Engineer: How does a nanobody grip strands and loops that mix acidic side chains with arginine, small polar residues and methionine? Burying such a surface means replacing the water around its charges. The target is a META domain protein from Actinomycetes, possibly just one domain of it.

Target sequence: MSIRGLAVSALMVSALLLPGCSSATSPVDDWGVDEPGQPQLTLSEDGRLSGTDGCNRLMGSWEEAGDSIQLSGIASTLMACEGVDTWLSGAQSLKVDGDTLHVFDAGGRELGTLRRH

Starting nanobody: QVQLVESGGSLVQPGGSLRLSCAASGRTFSIRVMGWFRQAPGKEREFVAAINWKTGKTNYADSAKGRFTLSRDNTKNTVYLQMNSLKPDDTAVYYCAASTFFSLTSIPEWYDYWGQGTQVTVSS

A model of the two together, with the target as the first chain:
Amino acid sequence: MSIRGLAVSALMVSALLLPGCSSATSPVDDWGVDEPGQPQLTLSEDGRLSGTDGCNRLMGSWEEAGDSIQLSGIASTLMACEGVDTWLSGAQSLKVDGDTLHVFDAGGRELGTLRRH
Amino acid sequence: QVQLVESGGSLVQPGGSLRLSCAASGRTFSIRVMGWFRQAPGKEREFVAAINWKTGKTNYADSAKGRFTLSRDNTKNTVYLQMNSLKPDDTAVYYCAASTFFSLTSIPEWYDYWGQGTQVTVSS
């Protein structure tokens, strides 16, 4: 009765996961450009959201739900701005794709994108 | 939570130069933009310049372009407005302002914090 034993070599595979740096996929950041009249969002660690649709200040809350980010409690100032495309004011959910934030309305239609600032 | 203190306002002759300073203190980590506004007697407050705190990018009013330079020193939480070729029309109280939004906006309602102002007088 001969049993060839499998030699189990214990290879130490050191997979160094470097914590501390936020992933480039993190939603917590400033999104958009710093030019007047351009849309912007800032997502904060505490679940707060602030920004602008290019005309009015926006504020509210955000929460991750799977691969999506759901927005709630969005309030806006009430200024009139001729010639400003205020598409960001329709935002209801977001998805992060690297340095691109995809913005969706309540029906799931993509309204636009913002670059990580 | 953020305090802004201007300094450097003075009486100068036309064609002269002046440097304004604005020091920020308190919870300055929330600041995204700092700017300058001015108000002459009987006039509305008007935008002069703004600077992105992170990148140093600037936006100038047309009346300031080519004559004024806005800069920052993040180690001192301070911005500077270098004003050259001063004219009597530049006479005003100059206000430092700071925003938690990163827009280089000319709209004063977007600025969350304001200083007390410093008087600049350009006498003919």

Analyst: Everything said here about structures and binding comes from computation, not measurement. Numbering runs sequentially along each chain, without an antibody scheme. Substitutions are always in the binder, and each mutant is compared with the baseline, the best design so far.

Engineer: Is K57Y with I107L harmful or helpful?

Analyst: Harmful, the predictions suggest. The binder trades a CDR2 charge for an aromatic ring and reshapes a hydrophobic CDR3 side chain. Neither the start nor this mutant docks reliably, so contacts offer no explanation.

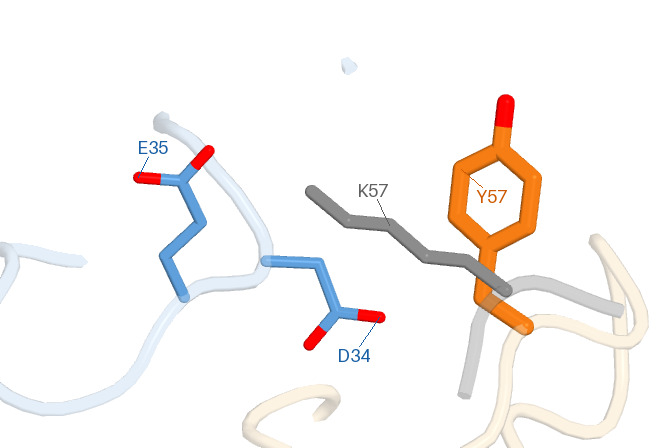
K57Y near target Asp34 and Glu35, with the old side chain gray, the new one orange and target residues blue. These views use one predicted model apiece and draw its polar contacts as dashes; the discussion ignores those that don't recur across predictions.

Engineer: Do N59W and F102Y make it a weaker binder?

Analyst: Yes, weaker in the model. CDR2 gains a bulky ring and CDR3 a hydroxyl, but the placement remains too uncertain to say why that hurts. The start stays the baseline.

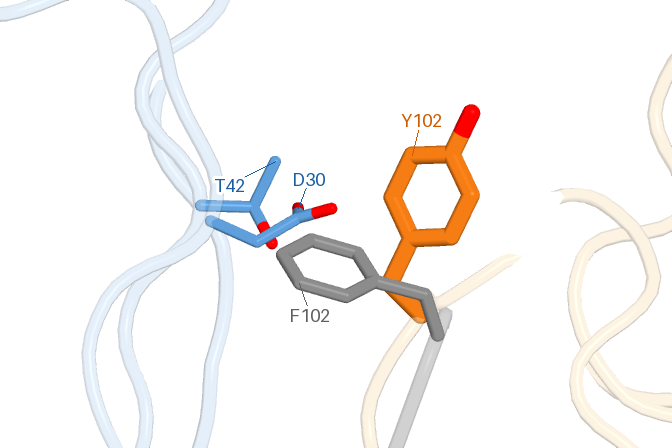
F102Y near target Asp30 and Thr42, with the old binder laid onto the new pose.

Engineer: What is the impact of I107R on binding strength?

Analyst: Predicted binding strength increases, and a credible pose appears. The new CDR3 arginine only grazes target Gly54 and Met79. A long, charged side chain may suit this edge of an acidic protein better than isoleucine, though such light contact hardly explains the gain. I107R carries forward.

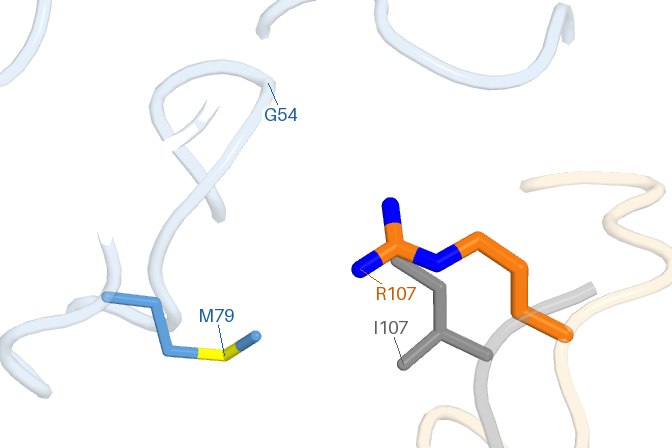
I107R beside target Gly54 and Met79.

Engineer: Is a mutant with N52T, T55S and F102M worth synthesizing for tighter binding?

Analyst: No, it is predicted to bind far worse. In the baseline's CDR2, Asn52 hydrogen-bonds to target Asp34 and His117, which Thr55 brushes. In CDR3, Phe102 lies against the target's Asp30 to Asp34 stretch, Gln40 and His117. The mutant has no dependable pose, and no single substitution can be blamed.

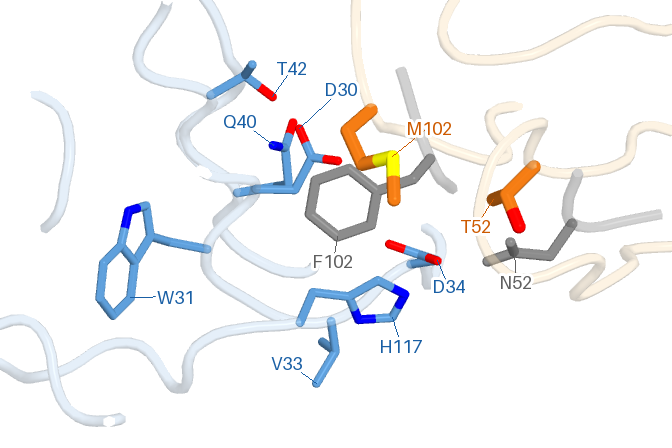
F102M and N52T among target Asp30, Asp34, Gln40 and His117.

Engineer: Would R32H with T55D help or hurt?

Analyst: Hurt, badly, in the prediction. Binder Arg32 in CDR1 forms a salt bridge with target Asp30, which a shorter, mostly neutral histidine is unlikely to keep. T55D also puts an acid near target Asp34. Either could explain why the pose becomes uncertain.

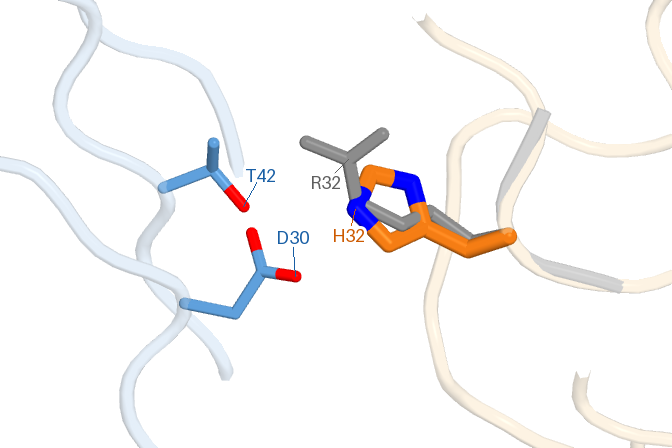
R32H near target Asp30 and Thr42, laid onto the baseline pose.

Engineer: Are F101I, S103L and L104V together harmful or helpful?

Analyst: Very helpful, according to the model. In CDR3, Ile101 keeps the phenylalanine's contact with target Gly51 and Arg57 and adds Ser50. Where serine only skimmed the surface, Leu103 rests on target Glu35 and Pro36, with a backbone hydrogen bond to Gln40. Val104, like the leucine, bonds through its backbone to target Asp34.

Binder Arg27 and Phe29 also engage target Asp46, although Arg27 nears the like-charged target Arg48 and CDR2 loses hydrogen bonds to target Asp34 and His117. The gain seems to reflect a broad resettling, and all three substitutions carry forward.

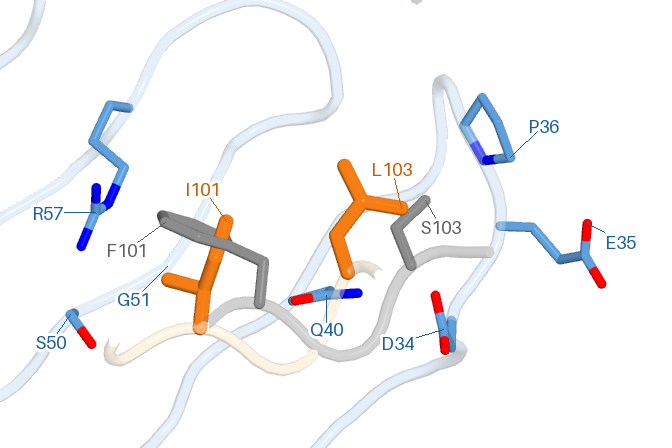
F101I and S103L with target Glu35, Pro36, Gln40, Ser50 and Arg57.

Engineer: Do N52T and I101F weaken binding?

Analyst: Yes, it is computed to be much weaker. Binder position 52 touches target Asp34 only lightly either way. Phe101 keeps target Gly51 and Arg57 but loses Ser50. Binder Thr100 also loses its hydrogen bonds to Ser50, and Phe29 leaves target Asp46. Those lost anchors may account for the drop.

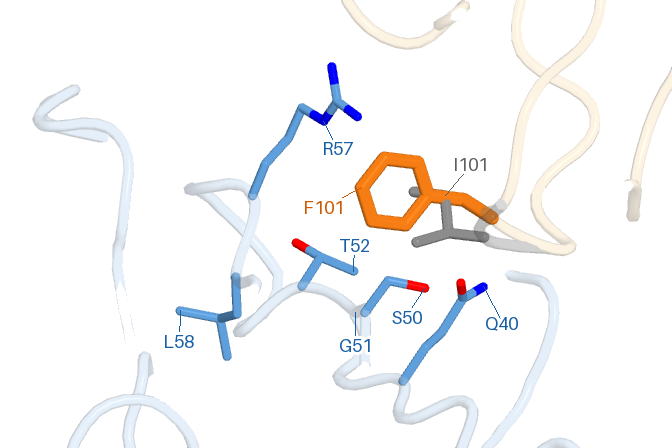
I101F near target Ser50, Gly51, Thr52 and Arg57.

Engineer: How does S99L with I101F affect binding strength?

Analyst: Modelled binding strength increases. Leu99 in CDR3, like the serine, makes only glancing contact with target Arg57. This time Phe101 covers target Ser50, Gly51, Thr52 and Arg57, a patch whose small residues plausibly leave room for a flat ring. Binder Leu103 settles against target Gln40 and Arg27 clears target Arg48, though binder positions 102 and 104 lose backbone hydrogen bonds. The effect of I101F apparently depends on its partner substitution. This becomes the baseline.

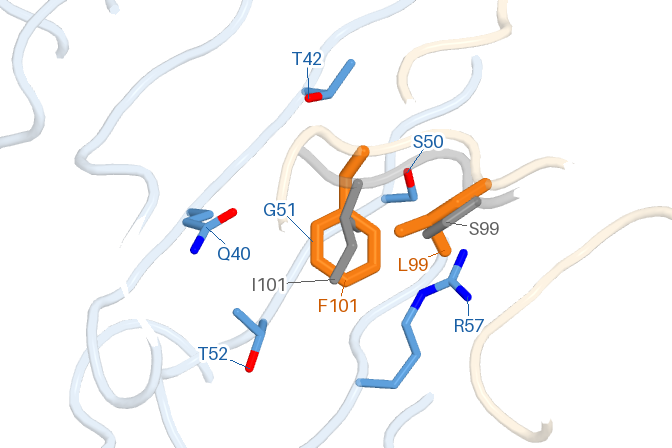
I101F and S99L near target Ser50, Gly51, Thr52 and Arg57.

Engineer: Is F101Y worth making if I want tighter binding?

Analyst: No, the expected binding is far worse, and the docking turns unreliable. The only addition is a hydroxyl on the ring covering target Ser50 to Thr52 and Arg57. I infer that it finds no room there, or no partner to replace water.

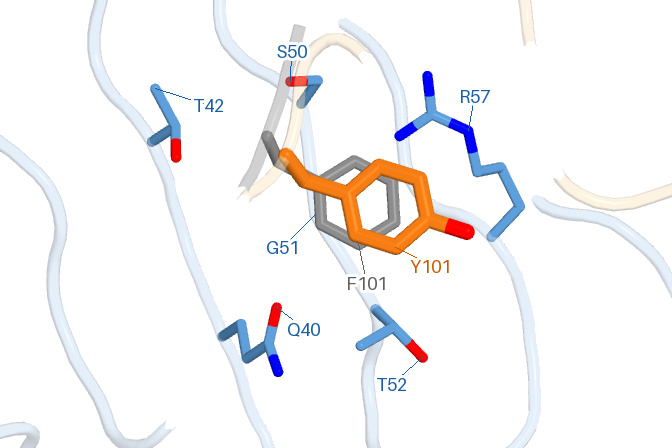
F101Y near target Gln40, Ser50, Gly51, Thr52 and Arg57.

Engineer: Would F101V, F102Y and Y113N help or hurt?

Analyst: They are predicted to hurt greatly, leaving no trustworthy pose. Valine offers less surface to the patch around target Gly51, and tyrosine adds a hydroxyl where binder Phe102 nestles between target Asp30, Gln40 and His117. Binder Tyr113 in CDR3 only brushes target Arg48, so I suspect the other two, without proof.

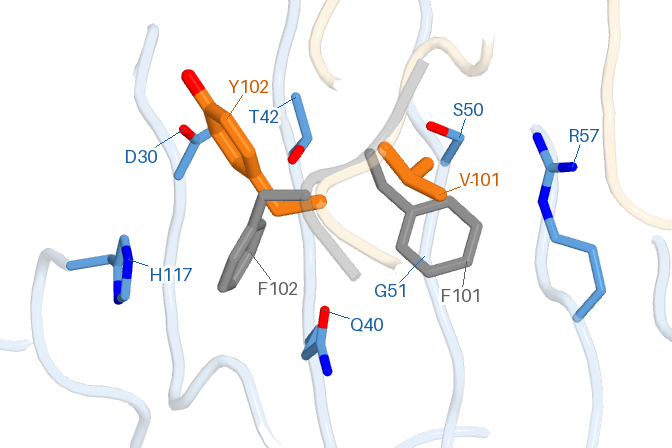
F102Y and F101V near target Asp30, Gln40, Gly51 and His117, laid onto the baseline pose.

Engineer: Is F29L with F101I harmful or helpful?

Analyst: Very harmful, by the prediction. Binder Phe29 in CDR1 leans on target Glu45 and Asp46, whereas leucine just skims Ser44 and Glu45. Ile101 reaches the same target residues as the ring. Binder positions 102 and 104 regain backbone bonds, while Leu103 eases off target Gln40. The thinner CDR1 contact is a plausible cause, but it isn't isolated.

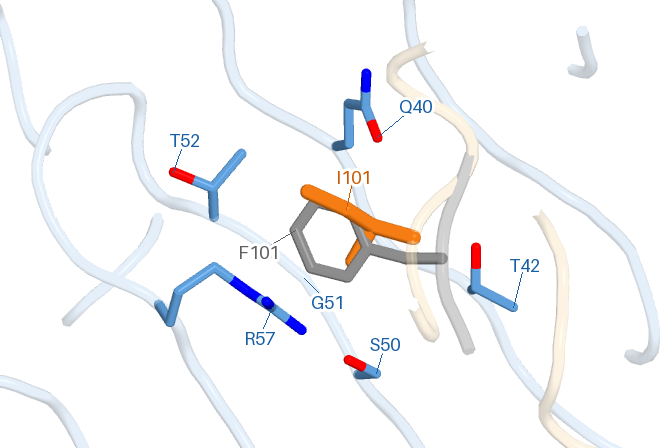
F101I near target Ser50, Gly51, Thr52 and Arg57.

Engineer: Do L99A, L103P and R107A make a weaker binder?

Analyst: Yes, far weaker in the model, with no settled placement. Proline constrains CDR3 and lacks a backbone NH, which could disrupt the hydrogen bond from binder position 103 to target Gln40. The alanines remove side chains that rest on target Met79, at 107, and graze target Arg57, at 99. These effects can't be separated.

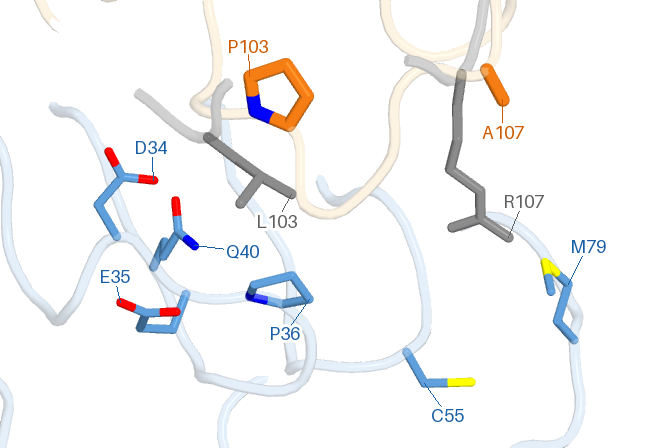
L103P and R107A near target Pro36, Gln40 and Met79, laid onto the baseline pose.

Engineer: What do R27N, D112T and Y113W do to binding strength?

Analyst: Computed binding strength falls sharply, and the pose is no longer credible. Binder Arg27 in CDR1 pairs with target Asp46, and binder Asp112 in CDR3 with target Arg57. Neutral replacements cannot form those salt bridges, which probably matters more than enlarging the ring beside target Arg48.

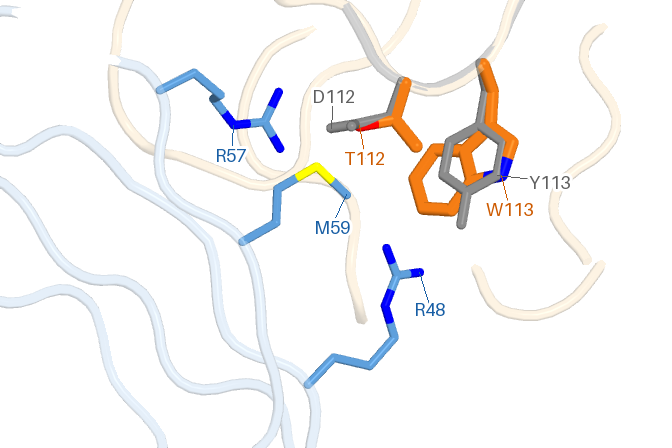
D112T and Y113W near target Arg48, Arg57 and Met59, laid onto the baseline pose.

Engineer: Is R107F with D112T worth synthesizing?

Analyst: No, it is expected to bind much worse, and it doesn't dock convincingly. Phenylalanine might seem suited to target Met79, where binder Arg107 rests, but it gives up charge and hydrogen bonding. Threonine again removes the partner of target Arg57. Either could be responsible.

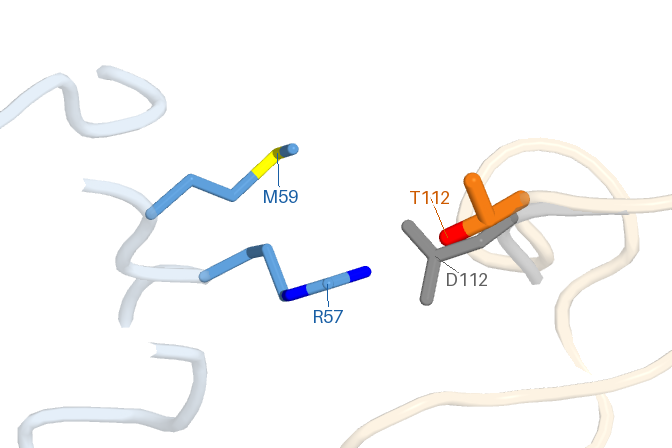
D112T near target Arg57 and Met59, laid onto the baseline pose.

Engineer: Would K54R and K57Y help or hurt?

Analyst: Hurt, substantially, in the model, and the placement becomes doubtful. K54R keeps a CDR2 charge that lightly touches target Asp29. Binder Lys57, however, makes a salt bridge with target Asp34 and a hydrogen bond to its backbone. Tyrosine cannot supply that charge, making it the likelier culprit.

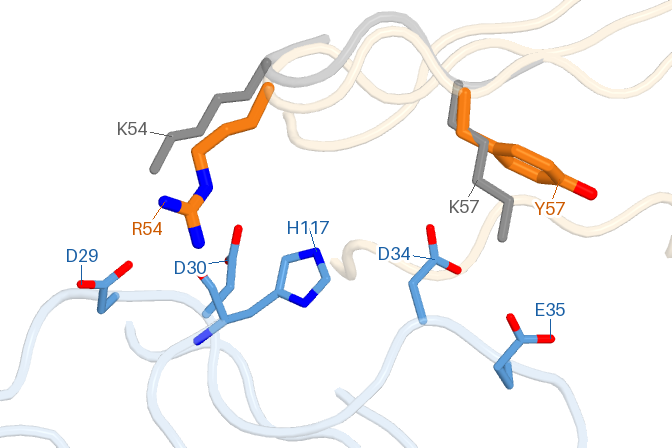
K57Y and K54R near target Asp29, Asp30 and Asp34, laid onto the baseline pose.

Engineer: Is D112Y harmful or helpful?

Analyst: Strongly harmful, going by the prediction. This substitution alone removes the salt bridge to target Arg57 and leaves no reliable pose. A ring can stack against arginine, but the acid seems to be what matters here, consistent with both D112T mutants.

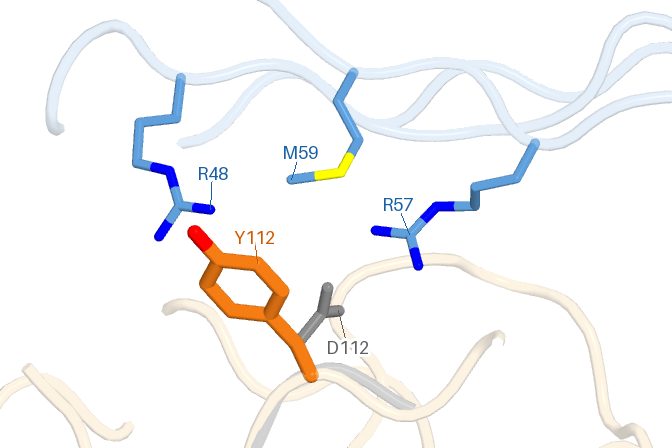
D112Y near target Arg48, Arg57 and Met59, laid onto the baseline pose.

Engineer: Do F102M and L103S make this a weaker binder?

Analyst: No, a stronger one, as modelled. Met102 touches less than phenylalanine did, keeping target Asp30 and His117, but gains a backbone hydrogen bond to target Gln40. Ser103 gives up the leucine's backbone bond to Gln40 and its contact with target Glu35 and Pro36, while binder Val104 regains its backbone bond to target Asp34. Slimmer side chains may let the loop seat better. F102M appeared in a losing mutant earlier, so context seems important. Both carry forward.

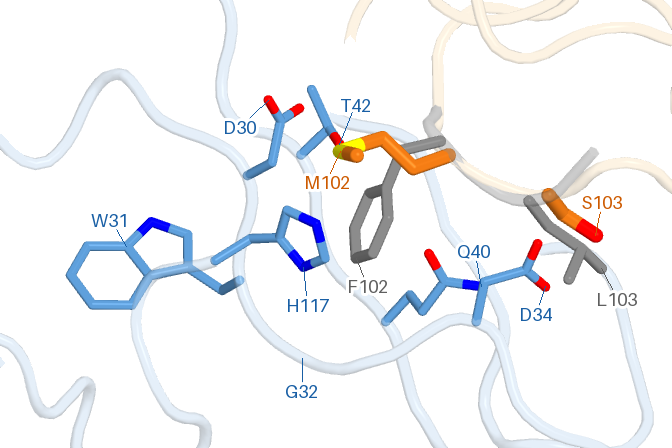
F102M and L103S near target Asp30, Asp34, Gln40 and His117.

Engineer: What is the impact of L99G with W110Q?

Analyst: Predicted binding strength drops steeply. Binder Trp110 in CDR3 spreads over target Thr52, Asn56 and Arg57, with a backbone hydrogen bond to Arg57. Glutamine only grazes that area. Gly99 has no consistent target contact and may loosen the loop. Binder Met102 and Ser103 pick up contacts, but apparently too little to compensate.

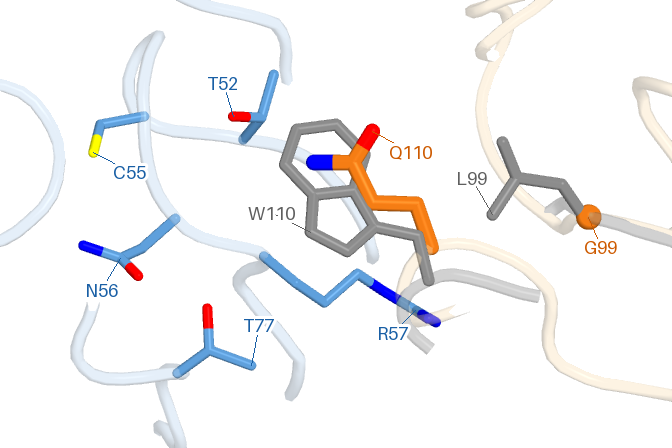
W110Q and L99G near target Thr52, Cys55, Asn56 and Arg57.

Engineer: Which design comes out best overall?

Analyst: The baseline after F102M and L103S. It differs from the start by S99L, F102M, L104V and I107R, with positions 101 and 103 back to their original residues. It has a confident modelled interface and is predicted to bind far better than the start.

Final nanobody: QVQLVESGGSLVQPGGSLRLSCAASGRTFSIRVMGWFRQAPGKEREFVAAINWKTGKTNYADSAKGRFTLSRDNTKNTVYLQMNSLKPDDTAVYYCAALTFMSVTSRPEWYDYWGQGTQVTVSS

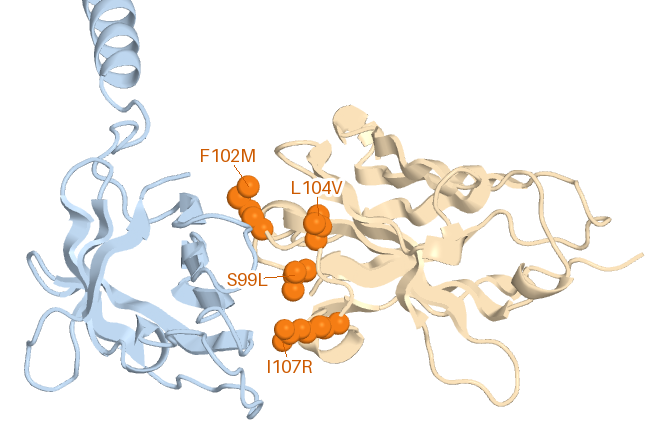
The final complex, with the target pale blue, the binder pale orange and side chains that differ from the start as orange spheres.

Engineer: So what does this target want from a binder?

Analyst: The predictions favor a hydrophobic CDR3 center surrounded by matched charges. Binder Phe101 covers the target strand from Ser50 to Thr52, and Trp110 lies over target Asn56 and Arg57, with binder Asp112 supplying that arginine's countercharge. Binder Thr100 hydrogen-bonds to target Ser50 and Arg57. Met102 and Val104 make backbone bonds to target Gln40 and Asp34, and Arg107 bonds to the backbone of target Cys55.

Around that center, the predictions favor positive side chains facing the target's acids: binder Arg27 at Asp46, Arg32 and Lys54 at Asp30, and Lys57 at Asp34. Binder Phe29 adds a ring against target Glu45 and Asp46.

They disfavor tyrosine at binder positions 101 and 112 most clearly, since those substitutions stand alone. Combined mutants also caution against neutralizing the salt bridges, shrinking the rings at 29 and 110, or putting proline at 103.